The target is a DUF306 domain-containing protein from Hydrogenophaga, possibly just one domain of it.

Target sequence: MTRPLNLRRRHVLLALPLTAAGCAGLSAAPAPVLVGTEWRLESLGGKDLPASSQASLTFPESGRVAGNASCNRFFGTYTQTGQKLSFSQMGSTRMACIGPAAEQETRYLAALQKATGFEVDGGRLILRLSGQEPPLRFSRVR

Starting nanobody, numbered sequentially like the target: QVQLQESGGGLVQAGGSLRLSCAASGSIDPGDPMGWYRQAPGKQREFVAISFGKDLFYAGSVKGRFTISRDNAKNTVYLQMNSLEPEDTAVYYCNVIHGSKMYWGQGTQVTVSA

Predicted starting complex, target first:
Amino acid sequence: MTRPLNLRRRHVLLALPLTAAGCAGLSAAPAPVLVGTEWRLESLGGKDLPASSQASLTFPESGRVAGNASCNRFFGTYTQTGQKLSFSQMGSTRMACIGPAAEQETRYLAALQKATGFEVDGGRLILRLSGQEPPLRFSRVR
Amino acid sequence: QVQLQESGGGLVQAGGSLRLSCAASGSIDPGDPMGWYRQAPGKQREFVAISFGKDLFYAGSVKGRFTISRDNAKNTVYLQMNSLEPEDTAVYYCNVIHGSKMYWGQGTQVTVSA
């Protein structure tokens, strides 16, 4: 009488199919939606801004960006691929502006030109910048 | 590459009207920020008006007197200037932001005599 070796091979083979299923865990997260969102700037150059600061960032339509730079409104375009993000050169309303608000506006618009990516985490937006610069941090307005 | 050509400038008496046009040659998108700046003699270039998607923005000094409009089929922006004042005398420049770049026209002279 021949011994049924086939059961032991099947048990070993059944234990091995788990290797095929183990590759499923690295699906890319869905890209965050920016369109329709509005954000208040909270941190610039690694320093917190006063609660009274009016600097903002908005995404009114796909590919369009605008906001308040402190004294002036600004507007431009953006491109997004997943969590990669970059902005065009920005136009502004160019009203008379002096002192700390003018300095903040210049620094903020310059920082936006260095954006390379973003993260959204609850009510916060983080813009990563090139050149080892501190990220821009925002809180959600809408 | 985008090239901008302004037209419609000229000499007008105070209280008069002019309509500026700016045509873009090359590809732009319908929602690209497109509008007008001006530079008076001895002054820095200043914002006048911009068409930006569904939004229109005006400098405070021209609000209520100037109207920006846009014809996307023609890649053209217009500036209707009413109730002109001598202080509106300037070279008017068209501007568009397309892709990563900002483009400027060569300008059109507007002169408002008292």

All structures and binding effects described here are computed, not measured.

Problem: What happens when the binder receives P30D in CDR1 together with F52I in CDR2?

Solution: This mutant is a much poorer predicted binder than the starting design. Pro30 only grazes the target's Arg64, whereas Phe52 lies against its Pro60, Arg64, Val65, Ala66 and Phe75. The mutant cannot be placed reliably on the target, so its contacts are unknown, and neither mutation can be blamed individually.

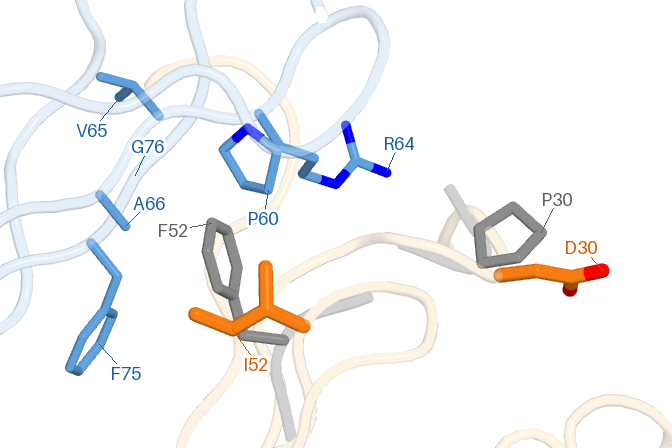
P30D and F52I near the target's Pro60, Arg64 and Phe75, with old side chains gray, new ones orange and target residues blue. Throughout, dashed lines are the polar contacts of just the one model drawn; only those that persist from model to model count as bonds in the text.

Problem: How does the starting design respond to P33M in CDR1?

Solution: The mutation is predicted to be strongly deleterious. The binder's Pro33 rests on the target's Gly76, and with methionine no dependable binding arrangement emerges. A compact ring that restrains the backbone may suit this close approach better than a long, flexible chain.

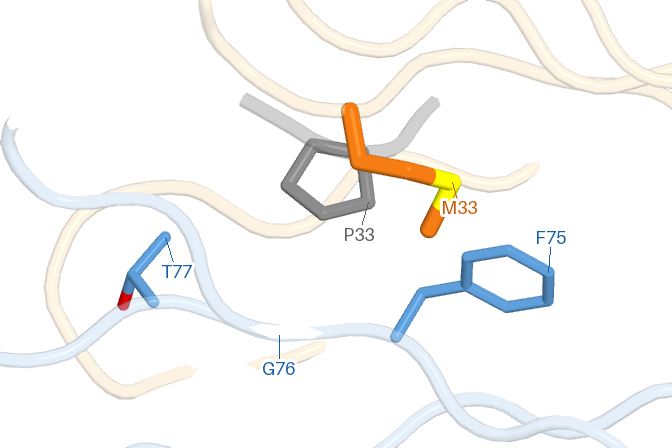
P33M with the target's Phe75, Gly76 and Thr77.

Problem: What does I97P, in CDR3, do to the starting design?

Solution: It gives a much poorer predicted binder. The binder's Ile97 sits against the target's Gly76 and Met90, while the mutant's placement is uncertain. Proline has less reach and lacks a backbone NH, so it could both weaken this packing and distort the base of the loop.

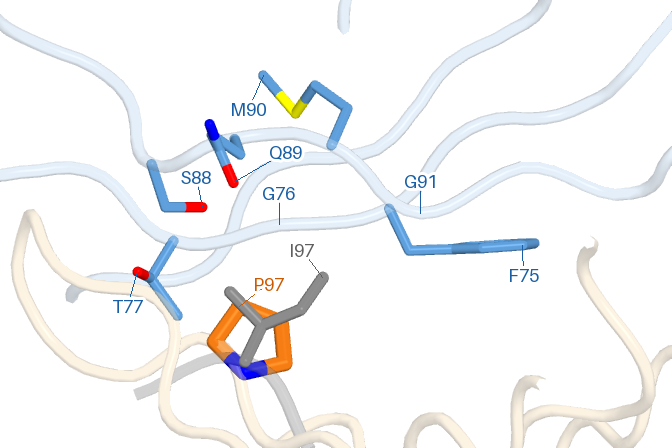
I97P with the target's Phe75, Gly76 and Met90.

Problem: How does S100Y, further along CDR3, compare with the starting design?

Solution: S100Y is predicted to be deleterious. The binder's Ser100 forms a backbone-to-backbone hydrogen bond with the target's Gln89. Tyrosine could do the same in principle, but its bulk may hinder the approach. With no trustworthy model of the mutant complex, this remains a guess.

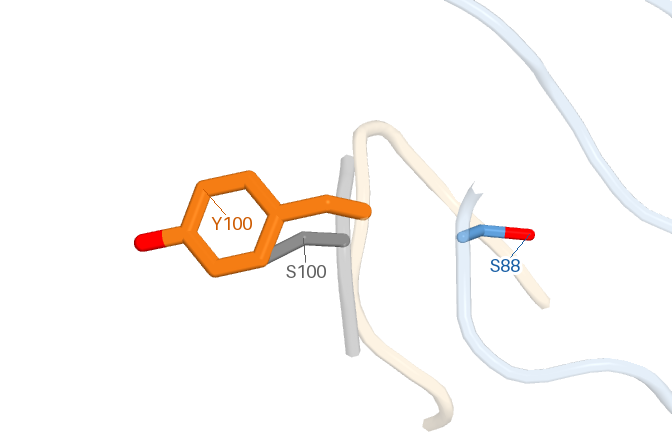
S100Y beside the target's Ser88.

Problem: What follows from making P33L in the starting design?

Solution: The result is a much poorer predicted binder. Leucine replaces the proline that rests on the target's Gly76, and again no reliable complex is found. A branched hydrophobic chain appears no better able than methionine to stand in for the ring.

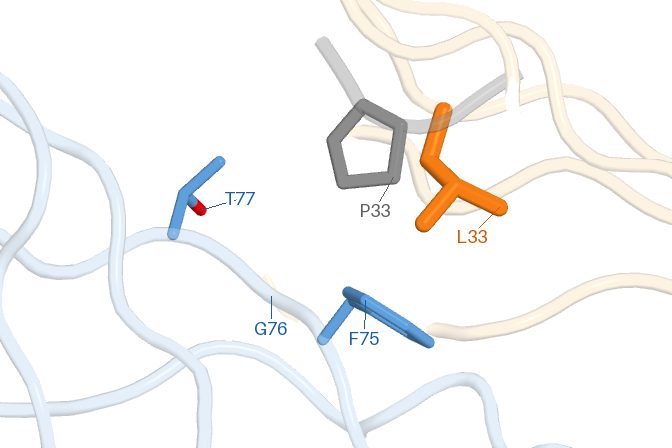
P33L with the target's Phe75, Gly76 and Thr77.

Problem: What is the effect of G99T in CDR3 of the starting design?

Solution: This mutation is predicted to be strongly deleterious. The backbone of the binder's Gly99 hydrogen-bonds to the target's Thr77. The mutant's contacts cannot be assigned with confidence, but a branched side chain might crowd the spot or forbid a bend that glycine allows.

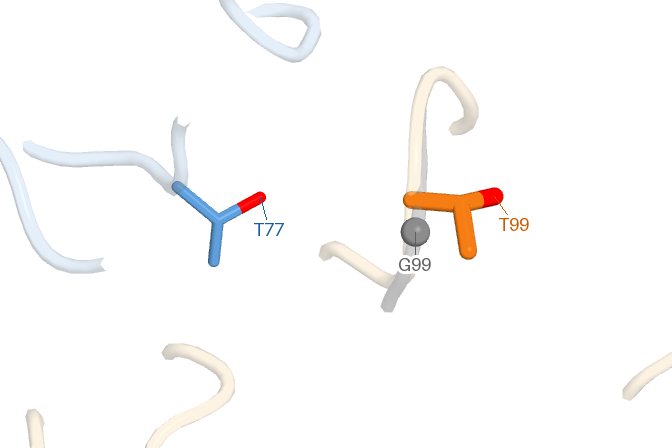
G99T beside the target's Thr77.

Problem: How does the starting design fare with G53V in CDR2?

Solution: The mutant is a better predicted binder and becomes the best design so far. Gly53 hardly reaches the target's Glu61 and Arg64, whereas valine packs against both and against Pro60. It probably fills vacant space, since even charged side chains have nonpolar stems to lean on. Elsewhere, the binder's Asp29 gains a salt bridge to the target's Arg64, and its Phe47 loses contact with the target's Phe75.

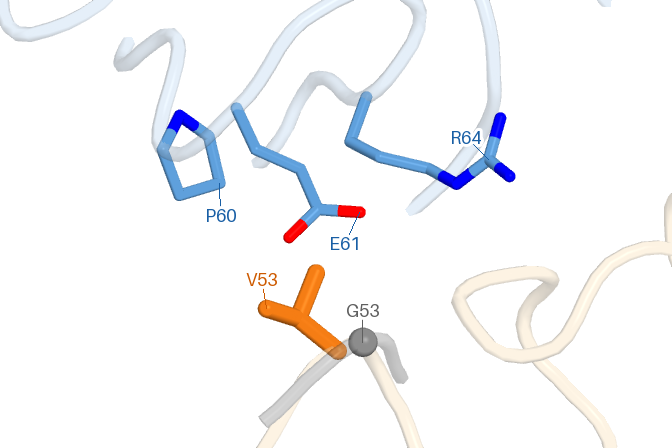
G53V with the target's Pro60, Glu61 and Arg64.

Problem: With Val53 in place, what does P33L do?

Solution: It is predicted to be deleterious relative to the best design so far. Here the binder's Pro33 touches the target's Phe75 and Gly76, but leucine keeps only Phe75. The binder's Phe52 also comes away from the target's Pro60, suggesting that the disturbance spreads to the neighboring loop.

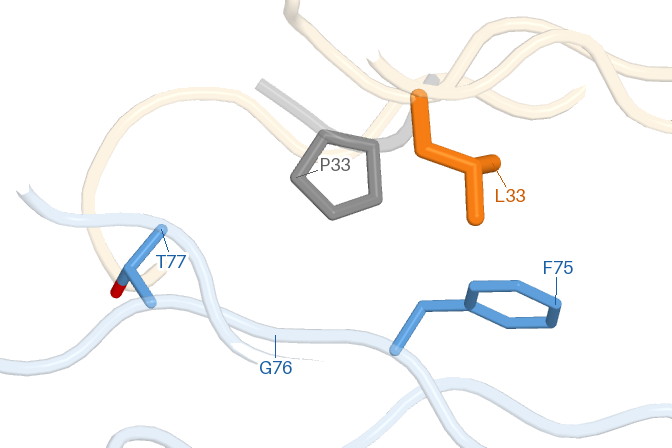
P33L in the Val53 design, with the target's Phe75, Gly76 and Thr77.

Problem: What happens when I97F is added to the Val53 design?

Solution: I97F is predicted to be beneficial, and this mutant is now the best design so far. Isoleucine contacts the target's Gly76 and Met90; phenylalanine covers Phe75, Met90 and Gly91, a nonpolar patch that plausibly suits a broad ring.

The binder's framework joins in: Tyr37 packs against the target's Thr93 and hydrogen-bonds to its backbone, and Phe47 meets the target's Met95. In exchange, the binder's Pro33 and Met102 stop packing against the target's Gly76 and Gln89, respectively, and its Gly99 loses the hydrogen bond to Thr77.

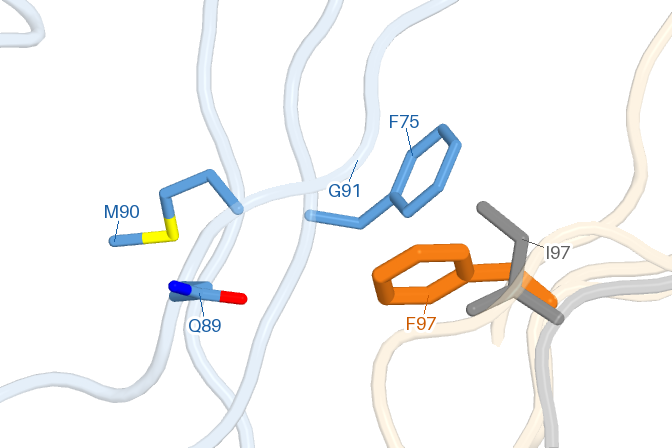
I97F with the target's Phe75, Met90 and Gly91, the old binder overlaid on the new pose.

Problem: How does F97T compare with the best design so far?

Solution: It is a much poorer predicted binder. Where the ring covers the target's Phe75, Met90 and Gly91, threonine only brushes Gly76, Thr77, Ser88 and Gln89. The binder shifts, recovering the contacts given up with I97F but losing the framework contacts gained at the target's Thr93 and Met95. A small polar side chain seems unable to anchor that arrangement.

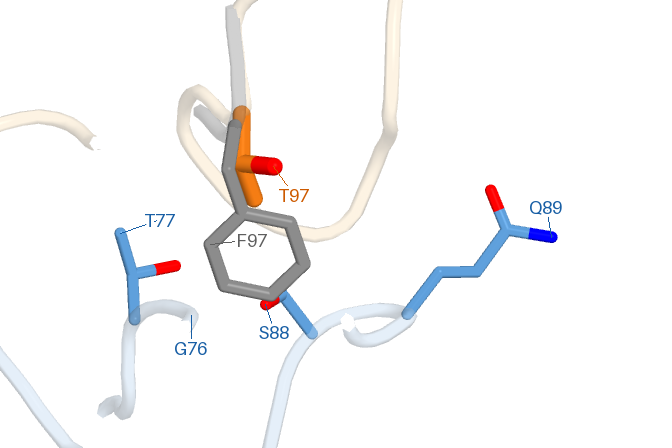
F97T with the target's Gly76, Thr77, Ser88 and Gln89, the old binder overlaid on the new pose.

Problem: And what does F97V do at the same binder position?

Solution: Valine is predicted to be deleterious too, though less so than threonine. It skims the target's Phe75, Gly91 and nearby residues without packing firmly. The framework contacts gained with I97F disappear, and the binder's Tyr37 leans on the target's Arg94 instead. Being hydrophobic is apparently not enough without the size to span the patch.

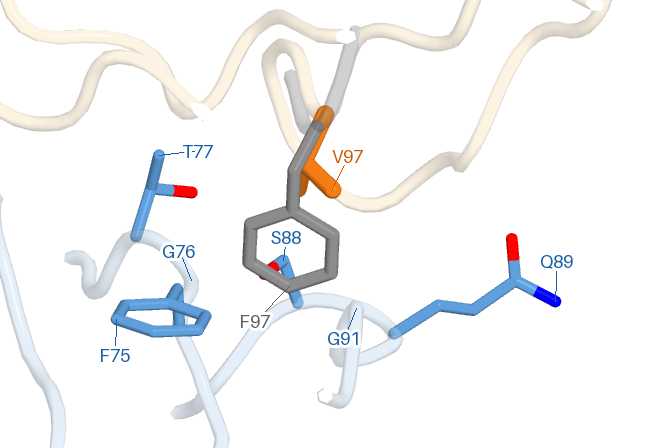
F97V with the target's Phe75, Gly76 and Gly91, the old binder overlaid on the new pose.

Problem: What does F57I, in CDR2, do to the best design so far?

Solution: The mutation is predicted to be neutral and is not carried forward. Phenylalanine and isoleucine both rest against the target's Arg73, so this contact seems to need nonpolar surface but not specifically an aromatic ring.

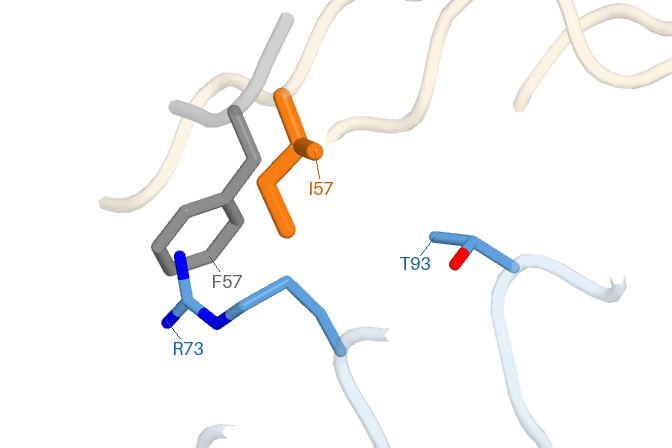
F57I with the target's Arg73 and Thr93.

Problem: How does the best design so far respond to M102I in CDR3?

Solution: A poorer predicted binder results. The binder's Met102 lightly touches the target's Phe75, Ser92 and Arg94, and isoleucine retains only the touch on Arg94. The binder's Phe97 also loses its packing against the target's Met90, so methionine may matter partly by helping to seat that ring.

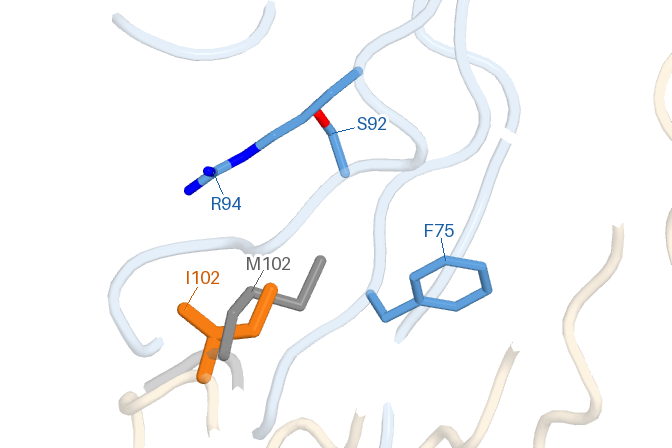
M102I with the target's Phe75, Ser92 and Arg94.

Problem: What is the effect of F97M on the best design so far?

Solution: F97M is predicted to be deleterious. Methionine keeps the target's Phe75 and Gly91 but trades Met90 for Ser92. New contacts appear elsewhere, including a hydrogen bond from the binder's Ser100 to the backbone of the target's Gln89, yet they do not compensate. A flexible chain probably fits the patch less snugly than a flat ring.

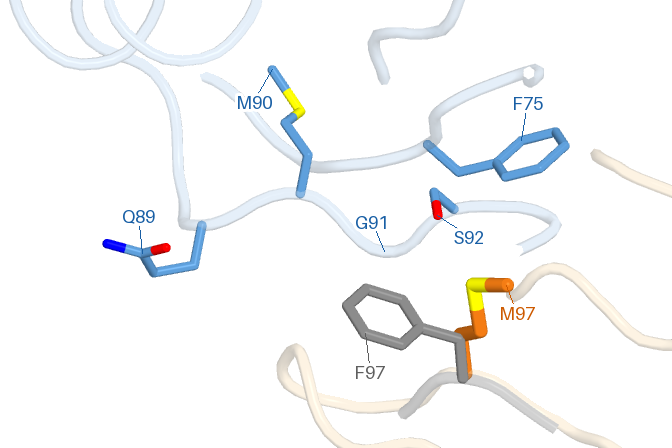
F97M with the target's Phe75, Met90, Gly91 and Ser92.

Problem: What happens when G31S in CDR1 and F52I in CDR2 enter the best design so far together?

Solution: The double mutant is a much better predicted binder and takes over as the best design so far. Ser31 preserves glycine's backbone hydrogen bond to the target's Arg64, packs against that residue and adds a hydrogen bond to the target's Glu61. Ile52 keeps only Phe75 from the broad target surface that phenylalanine covers.

The binder's Ile50 gains packing on the target's Thr93. Less favorably, its Tyr37 loses a hydrogen bond to the target's Ser92 backbone, and its Asp29 approaches the like-charged Glu61. Serine's polar contact is a plausible benefit, but neither mutation is tested alone. F52I also appears in the first mutant, with a different partner and background, which shows why a pair's outcome cannot be assigned to one member.

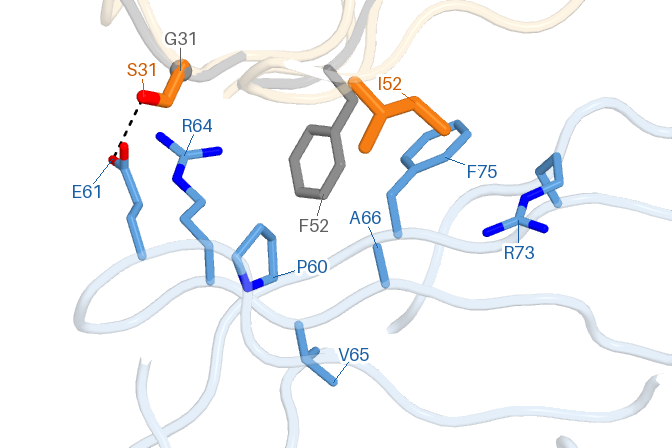
G31S and F52I with the target's Glu61, Arg64 and Phe75.

Problem: How does this design fare with I50Y in CDR2?

Solution: The mutant is a poorer predicted binder. The binder's Ile50 contacts both Phe75 and Thr93 of the target, whereas tyrosine holds only Phe75. A compact aliphatic side chain may fit between them more easily than a long aromatic one.

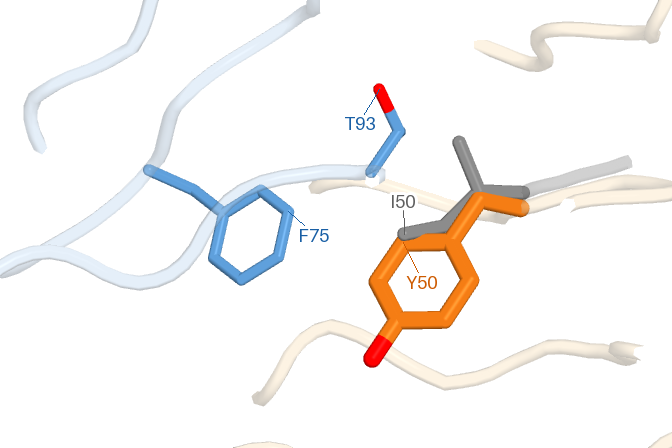
I50Y with the target's Phe75 and Thr93.

Problem: What do S31G and D32R, both in CDR1, do to the best design so far?

Solution: Together they are predicted to be deleterious. Gly31 loses serine's hydrogen bonds to the target's Glu61 and Arg64 and scarcely touches either. The binder's Asp32 forms a salt bridge with Arg64, while arginine puts a positive charge beside it instead. Both mutations could contribute, and moving the binder's Asp29 away from the target's Glu61 does not make up for them.

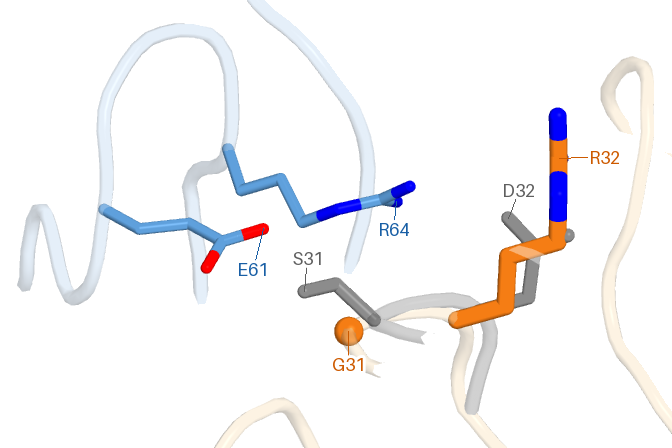
S31G and D32R with the target's Glu61 and Arg64.

Problem: How does P33I affect the best design so far?

Solution: It makes a poorer predicted binder. Isoleucine contacts the target's Phe75 just as proline does, but the binder's Asp29 loses its salt bridge to the target's Arg64 and Ser31 stops packing there. Asp29's unfavorable closeness to Glu61 goes as well. Taken with the methionine and leucine mutants, this suggests that proline helps hold CDR1 in shape.

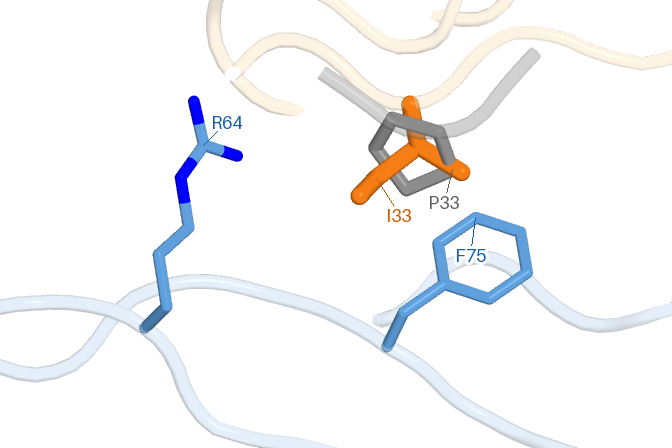
P33I with the target's Arg64 and Phe75.

The best design overall carries G31S, F52I, G53V and I97F. It is a much better predicted binder than the starting design, and its interface is modelled with confidence.

Final sequence: QVQLQESGGGLVQAGGSLRLSCAASGSIDPSDPMGWYRQAPGKQREFVAISIVKDLFYAGSVKGRFTISRDNAKNTVYLQMNSLEPEDTAVYYCNVFHGSKMYWGQGTQVTVSA

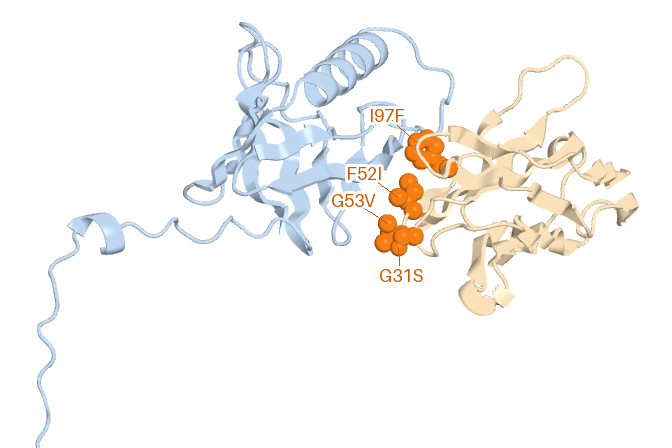
The whole final complex, with the target pale blue, the binder pale orange and side chains that differ from the start as orange spheres.

The predictions favor a binder that surrounds the target's Phe75 with nonpolar side chains: Pro33, Ile50, Ile52, Phe97 and Met102. Position 97 does best with an aromatic ring that also reaches the target's Met90 and Gly91. Alongside, the binder's Tyr37 and Phe47 engage the target's Thr93 and Met95, and its Ser100 hydrogen-bonds to the Gln89 backbone. Against the target's Arg73, binder position 57 accepts phenylalanine or isoleucine.

Around the target's Pro60, Glu61 and Arg64, the predictions favor valine at binder position 53 and a polar CDR1, with Asp29 and Asp32 pairing with Arg64 and Ser31 bonding to Glu61. The support for Ser31 and Ile52 comes from their use together.

The changes to avoid, on these predictions, are replacing the binder's Pro33 with a larger hydrophobic residue, putting a small or flexible side chain or proline at 97, and using tyrosine at 50 or isoleucine at 102. Threonine at 99 and tyrosine at 100 fare poorly in the starting design, and a positive charge facing the target's Arg64 is probably unwelcome too.